# Nanobody substitutions at the surface of phage P2 GpU

The target was phage P2 GpU, from Planctomycetia: MVTYDGNNIFGAAVQLQHVTHPSAQQLNAFFGVSGSQALYGGGRGRMFLIRGILLGRTVADLNAAEASIRGFADGQARVLVDPQGRAWPNVIFRGEYIPDGRGPLATAGGWAQPYRAVFHGLT

The starting binder was this nanobody: EVQLVESGGGLVQPGGSLRLSCAASGFTISSLNMGWFRQAPGQEREFVALIYRSGGYIDYEDSAKGRFTISRDNAKNTVYLQMNSLKPEDTGVYFCAATELDSYIEDAFDYWGQGTQVTVSS

This is the structural model for those sequences.
């Protein structure tokens, strides 16, 4: 079960991929250094791409599930647990979430929203 | 109908240069992060370069750093990859791609071109 700070917020059919961040030039992008051609040396972080399906009995329940993910975009680093139970410390969410497709899909149990989200490991 | 069309590939000697272009149609690139990926025969597609929608943030894979320059021209709805000091290991099909996410992970990209061949050999 994939969790963020112990919270099961990702819905159903959760898939997680991760890679190390590219070189130090990406760190410049994170800190918004304008026009910098300088490369900052240092450690690399990690990118996590999460795909899943949010579920709700009503559209309002679905919107609340989405808000639960979006609410973690507060600058706090937390633990991300992957599908194999491995814990990744110091992961932030910057609000990078997109719903896939043309909107919520009606299901037998209510509503479903496929999505993708990106989380960043600072270390 | 959304399209990305790459051009500018070809045969070049080691140490040479090529400039790839990626023209977008059916959408505007100003709100998207744009990237280049490459695929050598028998290998998985790999990240090369990403320019973020702001134009101030750029990422390169390690071997491209210092040799390749990604840029965008939002007015022409086009992204470029200037490739200098080309090596035989740069040979492959180069794909332009676009995403709304701040990620170079291939599965984050929704729009893909058909690719342009780059061959570096003597």

The site lay mostly on the target's strands, where hydrophobic V19, M47, L49, I98 and V118 were joined by polar Q17 and charged R51, E96 and R116. The binder's CDR3 loop covered that surface, while CDR2 and the framework met target P22 and S23. Numbering is sequential along each chain, with no antibody scheme.

Every structure here was modelled, and every binding outcome was predicted from those models rather than measured.

## CDR2 beside target Q25 and L27

In round 1, with I58→A, the modelled binder appeared to bind more tightly than the start. Isoleucine had only grazed target Q25. Alanine made a backbone-to-backbone hydrogen bond with it and rested against target L27, so the smaller side chain may have let the two main chains approach. Binder Y104 also gained a hydrogen bond to the backbone of target H21. This became the running best.

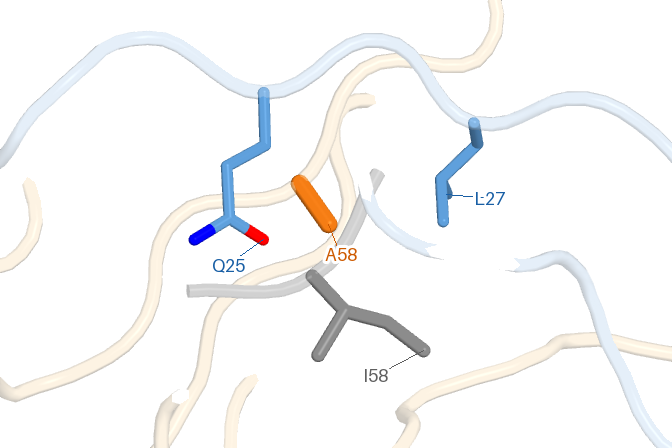
I58→A near target Q25 and L27, with the old side chain gray, the new one orange and target residues blue. These views use one predicted model apiece and draw its polar contacts as dashes; the text follows the consensus of the predictions, so the two can differ.

## CDR3 across the target's strands

Round 2 put S103→T in the binder: by prediction, likely a far better binder than the running best. Both residues lay against target M47 and V118, and threonine's extra methyl group plausibly suited that greasy surface. The contacts did not explain the size of the gain, though: the binder lost hydrogen bonds from D59 and Y104 to target H21, and its Y57 left target Q26. The substitution was carried forward.

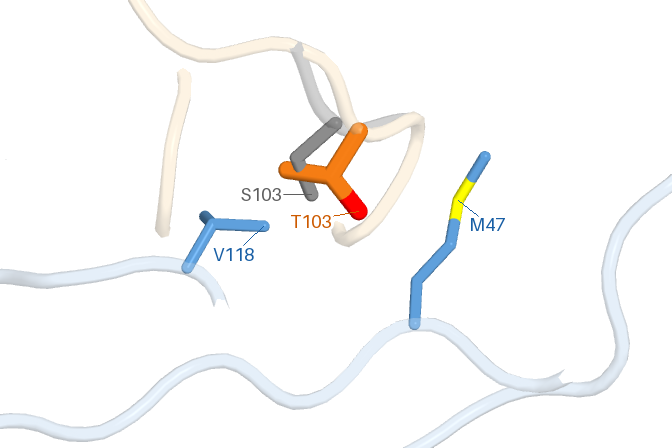
S103→T beside target M47 and V118.

With D107→E installed in round 3, the binder was expected to prove about equivalent. Aspartate had formed a salt bridge with target R51. The longer glutamate packed against R51 and Q17 instead, keeping the hydrogen bonds to target Q17 and R116. Perhaps the packing offset the lost bridge. The running best kept D107.

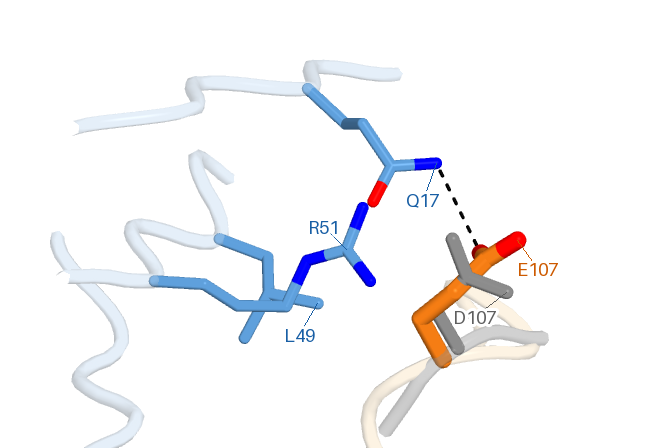
D107→E among target Q17, L49 and R51.

In round 4, D102→W + T103→M was predicted to reduce affinity sharply. Binder D102 had paired with target R94 and made a backbone hydrogen bond to E96, despite their like charges, while T103 touched target M47 and V118. The variant could not be placed reliably, so its contacts were unknown. Lost charge or added bulk could have been responsible, and neither substitution was kept.

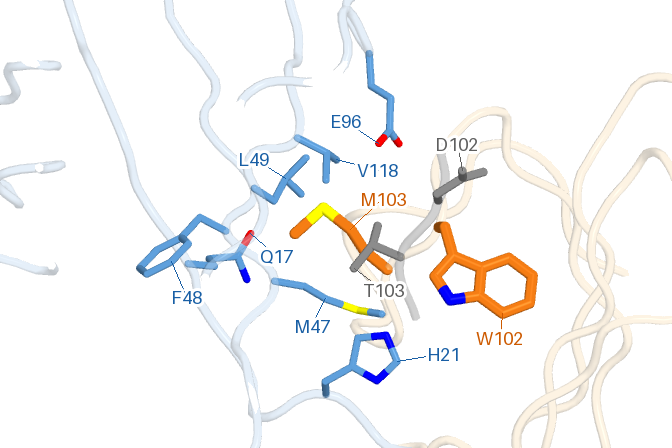
D102→W + T103→M laid onto the earlier pose, near target M47, E96 and V118.

With D59→A + I105→T in round 5, the binder appeared, in the prediction, to bind far less tightly. In CDR2, D59 had leaned on target P22; in CDR3, I105 had nestled among target Q17, H18, V19 and L49. No dependable pose emerged. Threonine may have been too small and polar for that patch, but its effect could not be separated from alanine's.

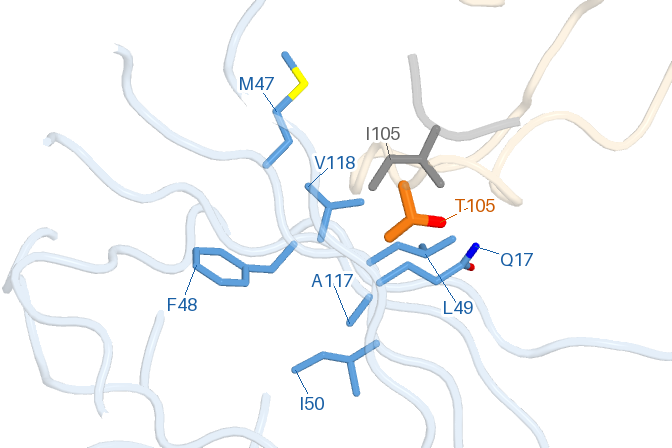
I105→T overlaid on the earlier pose, near target Q17, M47 and L49.

Round 6 tried I105→L: computed as likely a poorer binder than the running best. Leucine still reached target Q17, V19 and L49, but no longer H18. Since the two side chains are isomers of similar hydrophobicity, the difference suggested that shape mattered, with isoleucine's branch near the backbone fitting better.

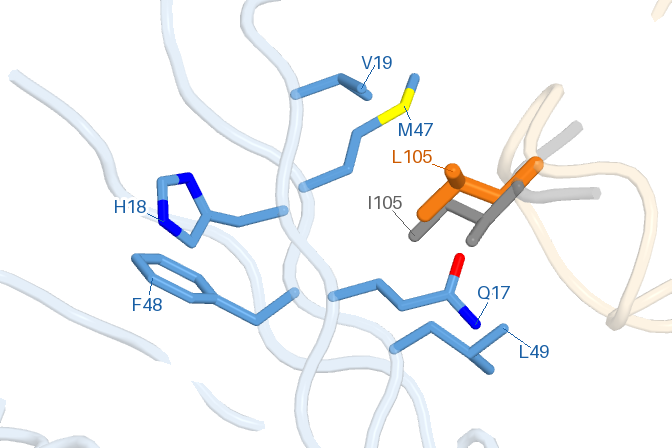
I105→L among target Q17, H18, V19 and L49.

With Y104→R + A108→S installed in round 7, the binder was expected to prove greatly inferior. Y104 had covered target V19, P22 and M47 and hydrogen-bonded to the backbone of T20. Binder A108 had touched target L49 and made a backbone hydrogen bond to R116. The new arrangement was uncertain, but both substitutions added polarity beside hydrophobic residues, and either might have been costly.

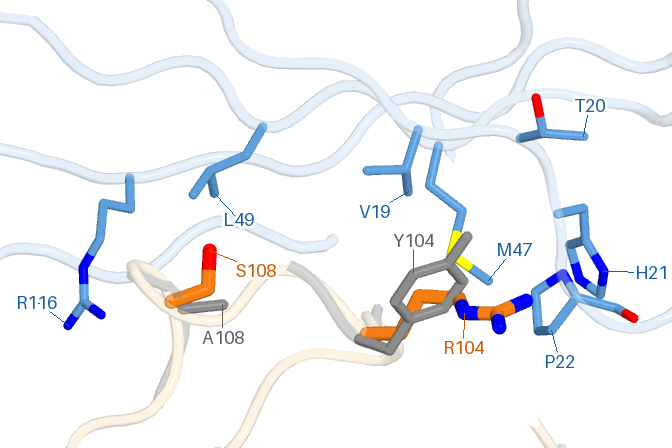
Y104→R + A108→S on the earlier pose, with target V19, P22, M47, L49 and R116.

## Around target I98 and R116

In round 8, E100→Y + D110→E was predicted to reduce affinity greatly compared with the running best. E100 had rested on target I98, and D110 had formed a salt bridge with target R116. Glutamate preserved the charge at 110, so its extra length or the ring at 100 may have interfered. Without a trustworthy pose, the cause stayed open.

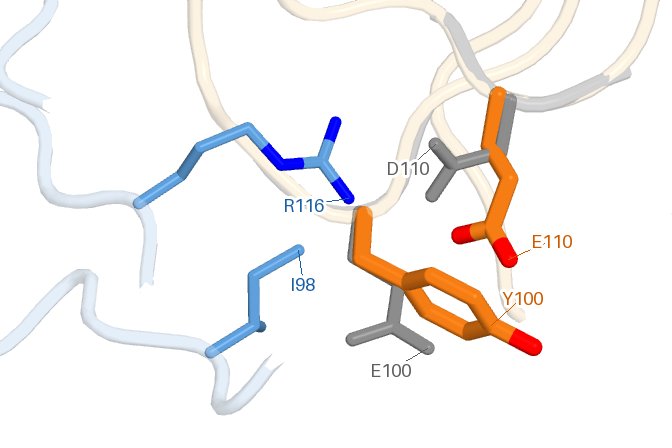
E100→Y + D110→E superimposed on the earlier pose, beside target I98 and R116.

With L101→E alone in round 9, the modelled binder appeared to hold the target much less tightly. Leucine had fitted against target E96, I98 and V118. The variant found no convincing placement, but chemistry offered a likely reason: a carboxylate would face two hydrophobic side chains and another negative charge.

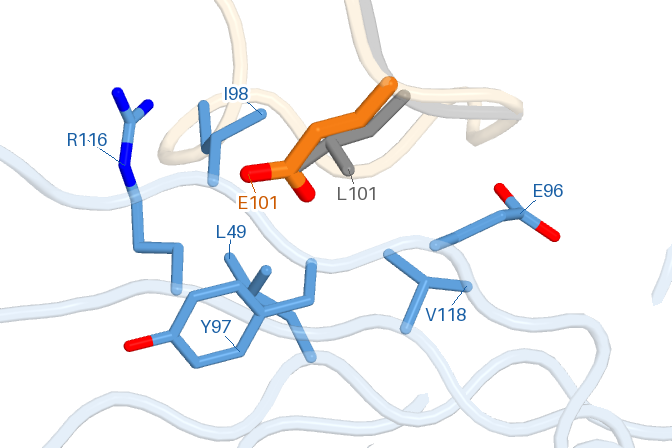
L101→E on the earlier pose, near target E96, I98 and V118.

## The hydrophobic patch and its charged neighbours

Round 10 combined Y104→T + I105→L: by prediction, likely a far poorer binder than the running best. The original pair had spanned target V19, P22, M47 and L49, and the replacements' contacts were unresolved. Leucine alone had been a milder setback, suggesting that threonine added to the loss, at least in this combination.

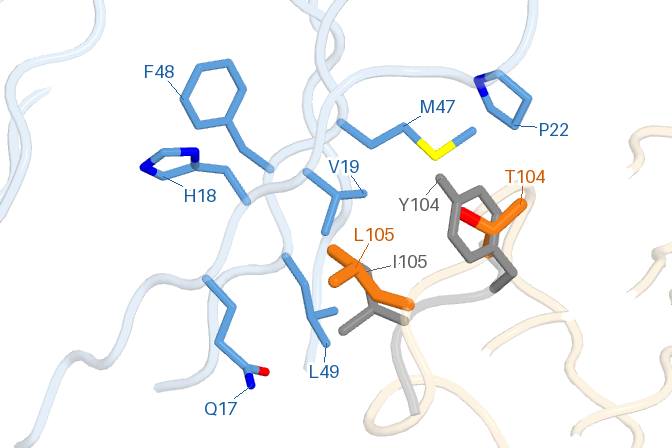
Y104→T + I105→L near target V19, P22, M47 and L49.

With D59→Y + D102→Y installed in round 11, the binder was expected to prove much inferior. Two aromatic rings replaced small acids, one that had touched target P22 and one that had paired with target R94. No reliable complex resulted. As in round 4, a bulky residue at 102 came with a second change, so it could not take the blame alone.

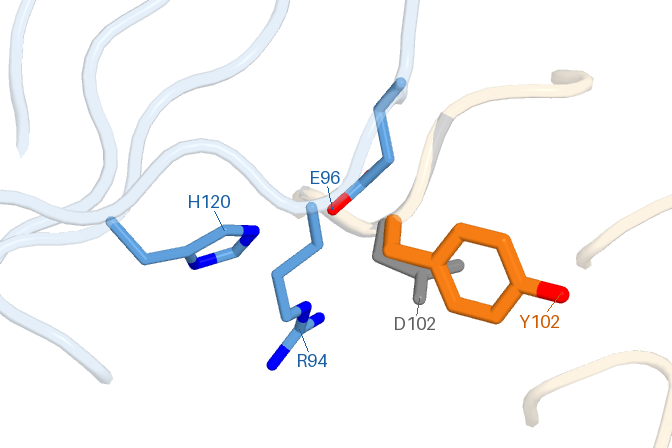
D102→Y laid onto the earlier pose, with target R94, E96 and H120.

In round 12, D110→L was predicted to reduce affinity steeply. Leucine branches much as aspartate does, but has no charge to offer target R116. Although the variant's pose was uncertain, this single substitution pointed to the salt bridge as an important contact.

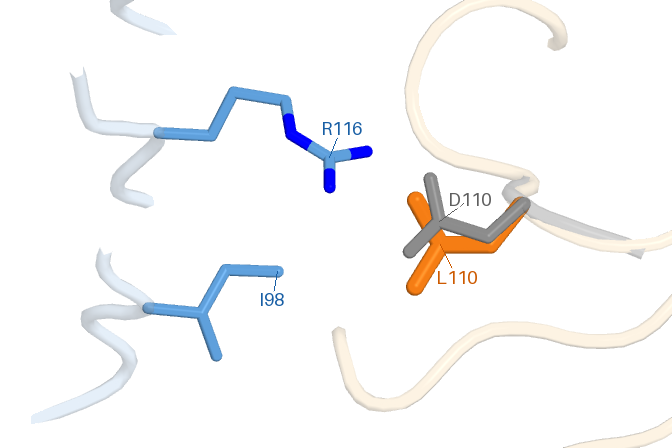
D110→L overlaid on the earlier pose, beside target I98 and R116.

With I105→H in round 13, the binder appeared to bind far less tightly in the computation. Isoleucine had fitted against target Q17, H18, V19 and L49, whereas histidine could not be confidently located. A flat, polar ring was probably a poor match for a spot where even leucine had fallen short.

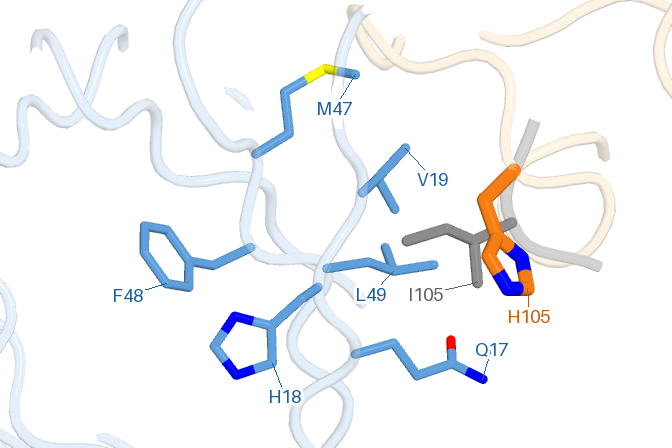
I105→H among target Q17, H18, V19 and L49.

Round 14 brought A108→V + D110→Y: computed as likely a much poorer binder than the running best. Valine added bulk where alanine had met target L49, and tyrosine removed the charge facing target R116. The model settled on no clear pose. Given round 12, losing the salt bridge might have sufficed, leaving valine's effect unknown.

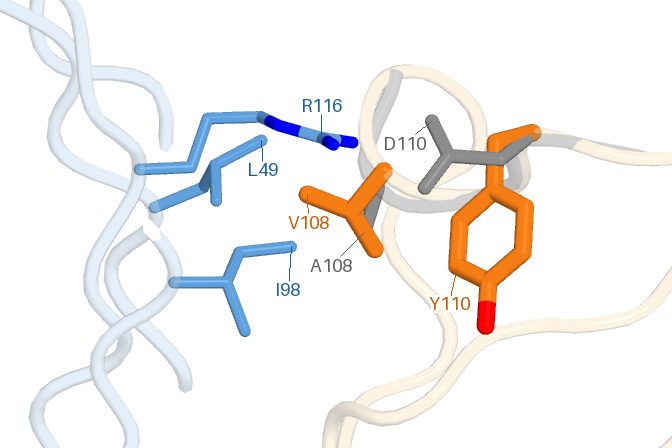
A108→V + D110→Y on the earlier pose, near target L49, I98 and R116.

With D110→W installed in round 15, the binder was expected to prove far inferior. Tryptophan can stack against arginine, but no credible pose supported that here. Like leucine, it apparently could not replace aspartate's pairing with target R116. The running best was still the design from round 2.

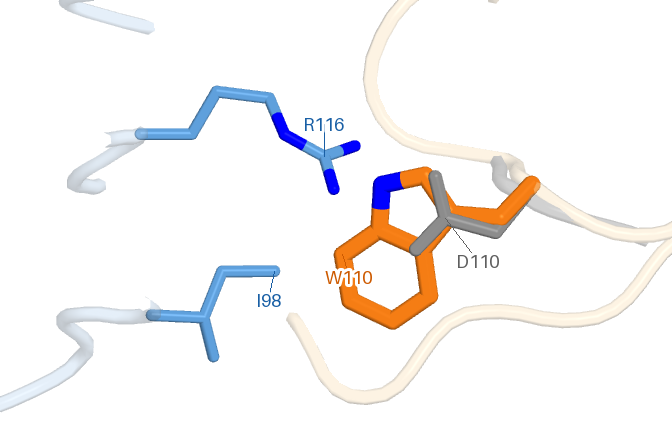
D110→W superimposed on the earlier pose, with target I98 and R116.

## CDR1 and the middle of CDR3

In round 16, L32→Y + Y104→S was predicted to enhance affinity compared with the running best. Position 32, in CDR1, made no steady target contact before or after. Serine only brushed target V19, P22 and M47, giving up tyrosine's packing and its hydrogen bond to T20, and binder T103 lost contact with target M47.

The gains came in CDR2: I51 met target L27, G56 formed a backbone-to-backbone hydrogen bond with that residue, and Y57 returned to target Q26. Removing the ring may have let the nanobody settle toward CDR2, or Y32 may have reshaped the loops from within. Neither substitution was tested alone, and both were carried forward.

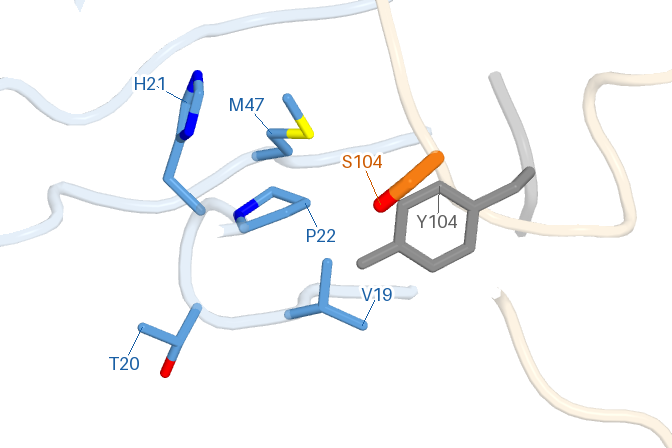
Y104→S beside target V19, T20, P22 and M47.

With D107→E on this new background in round 17, the modelled binder appeared to bind less tightly. Glutamate again kept the hydrogen bonds to target Q17 and R116 and traded the R51 salt bridge for packing. This time, aspartate had already packed against Q17, and binder I105 lost its contact with target M47, which may explain why a previously neutral exchange carried a cost. D107 stayed.

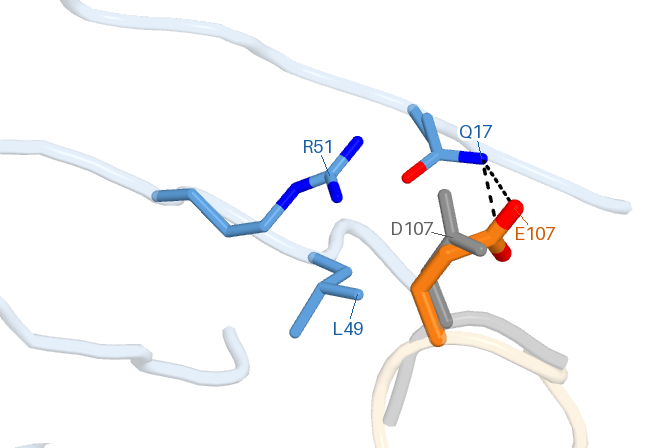
D107→E beside target Q17, L49 and R51.

## The whole interface

The best design overall came from round 16 and carried L32→Y + I58→A + S103→T + Y104→S. It was predicted to bind far better than the start, with a confidently modelled interface.

Its sequence was: EVQLVESGGGLVQPGGSLRLSCAASGFTISSYNMGWFRQAPGQEREFVALIYRSGGYADYEDSAKGRFTISRDNAKNTVYLQMNSLKPEDTGVYFCAATELDTSIEDAFDYWGQGTQVTVSS

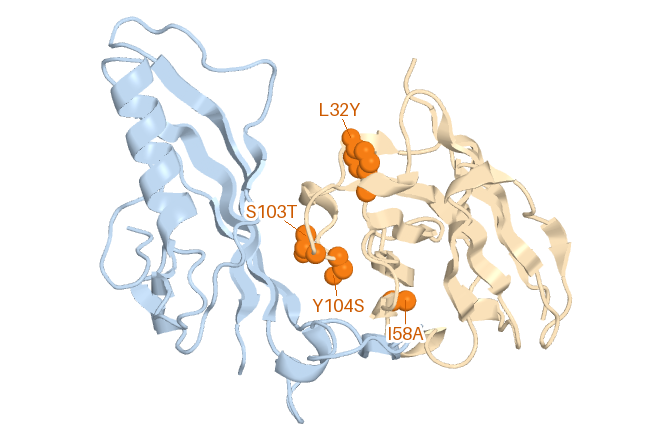
The whole final complex, with the target pale blue, the binder pale orange and side chains that differ from the start as orange spheres.

What did this target want from a binder? The predictions favored a hydrophobic CDR3 core: leucine at 101 against target I98 and V118, threonine at 103 against V118, and isoleucine at 105 against V19, M47 and L49. Beside that core they favored aspartates, at 110 for target R116 and, less strictly, at 107 for target R51. In CDR2 they preferred a small residue at 58, within a stretch whose backbone paired with target Q25, L27 and N28. Serine at 104 was favored together with tyrosine at 32, so a ring at 104 was not essential.

The predictions argued against an acid at 101, a differently branched or polar residue at 105, and hydrophobic or aromatic replacements at 110. Aromatics at 59, 100 and 102 also fared badly, but only in pairs of substitutions, so those warnings were less certain.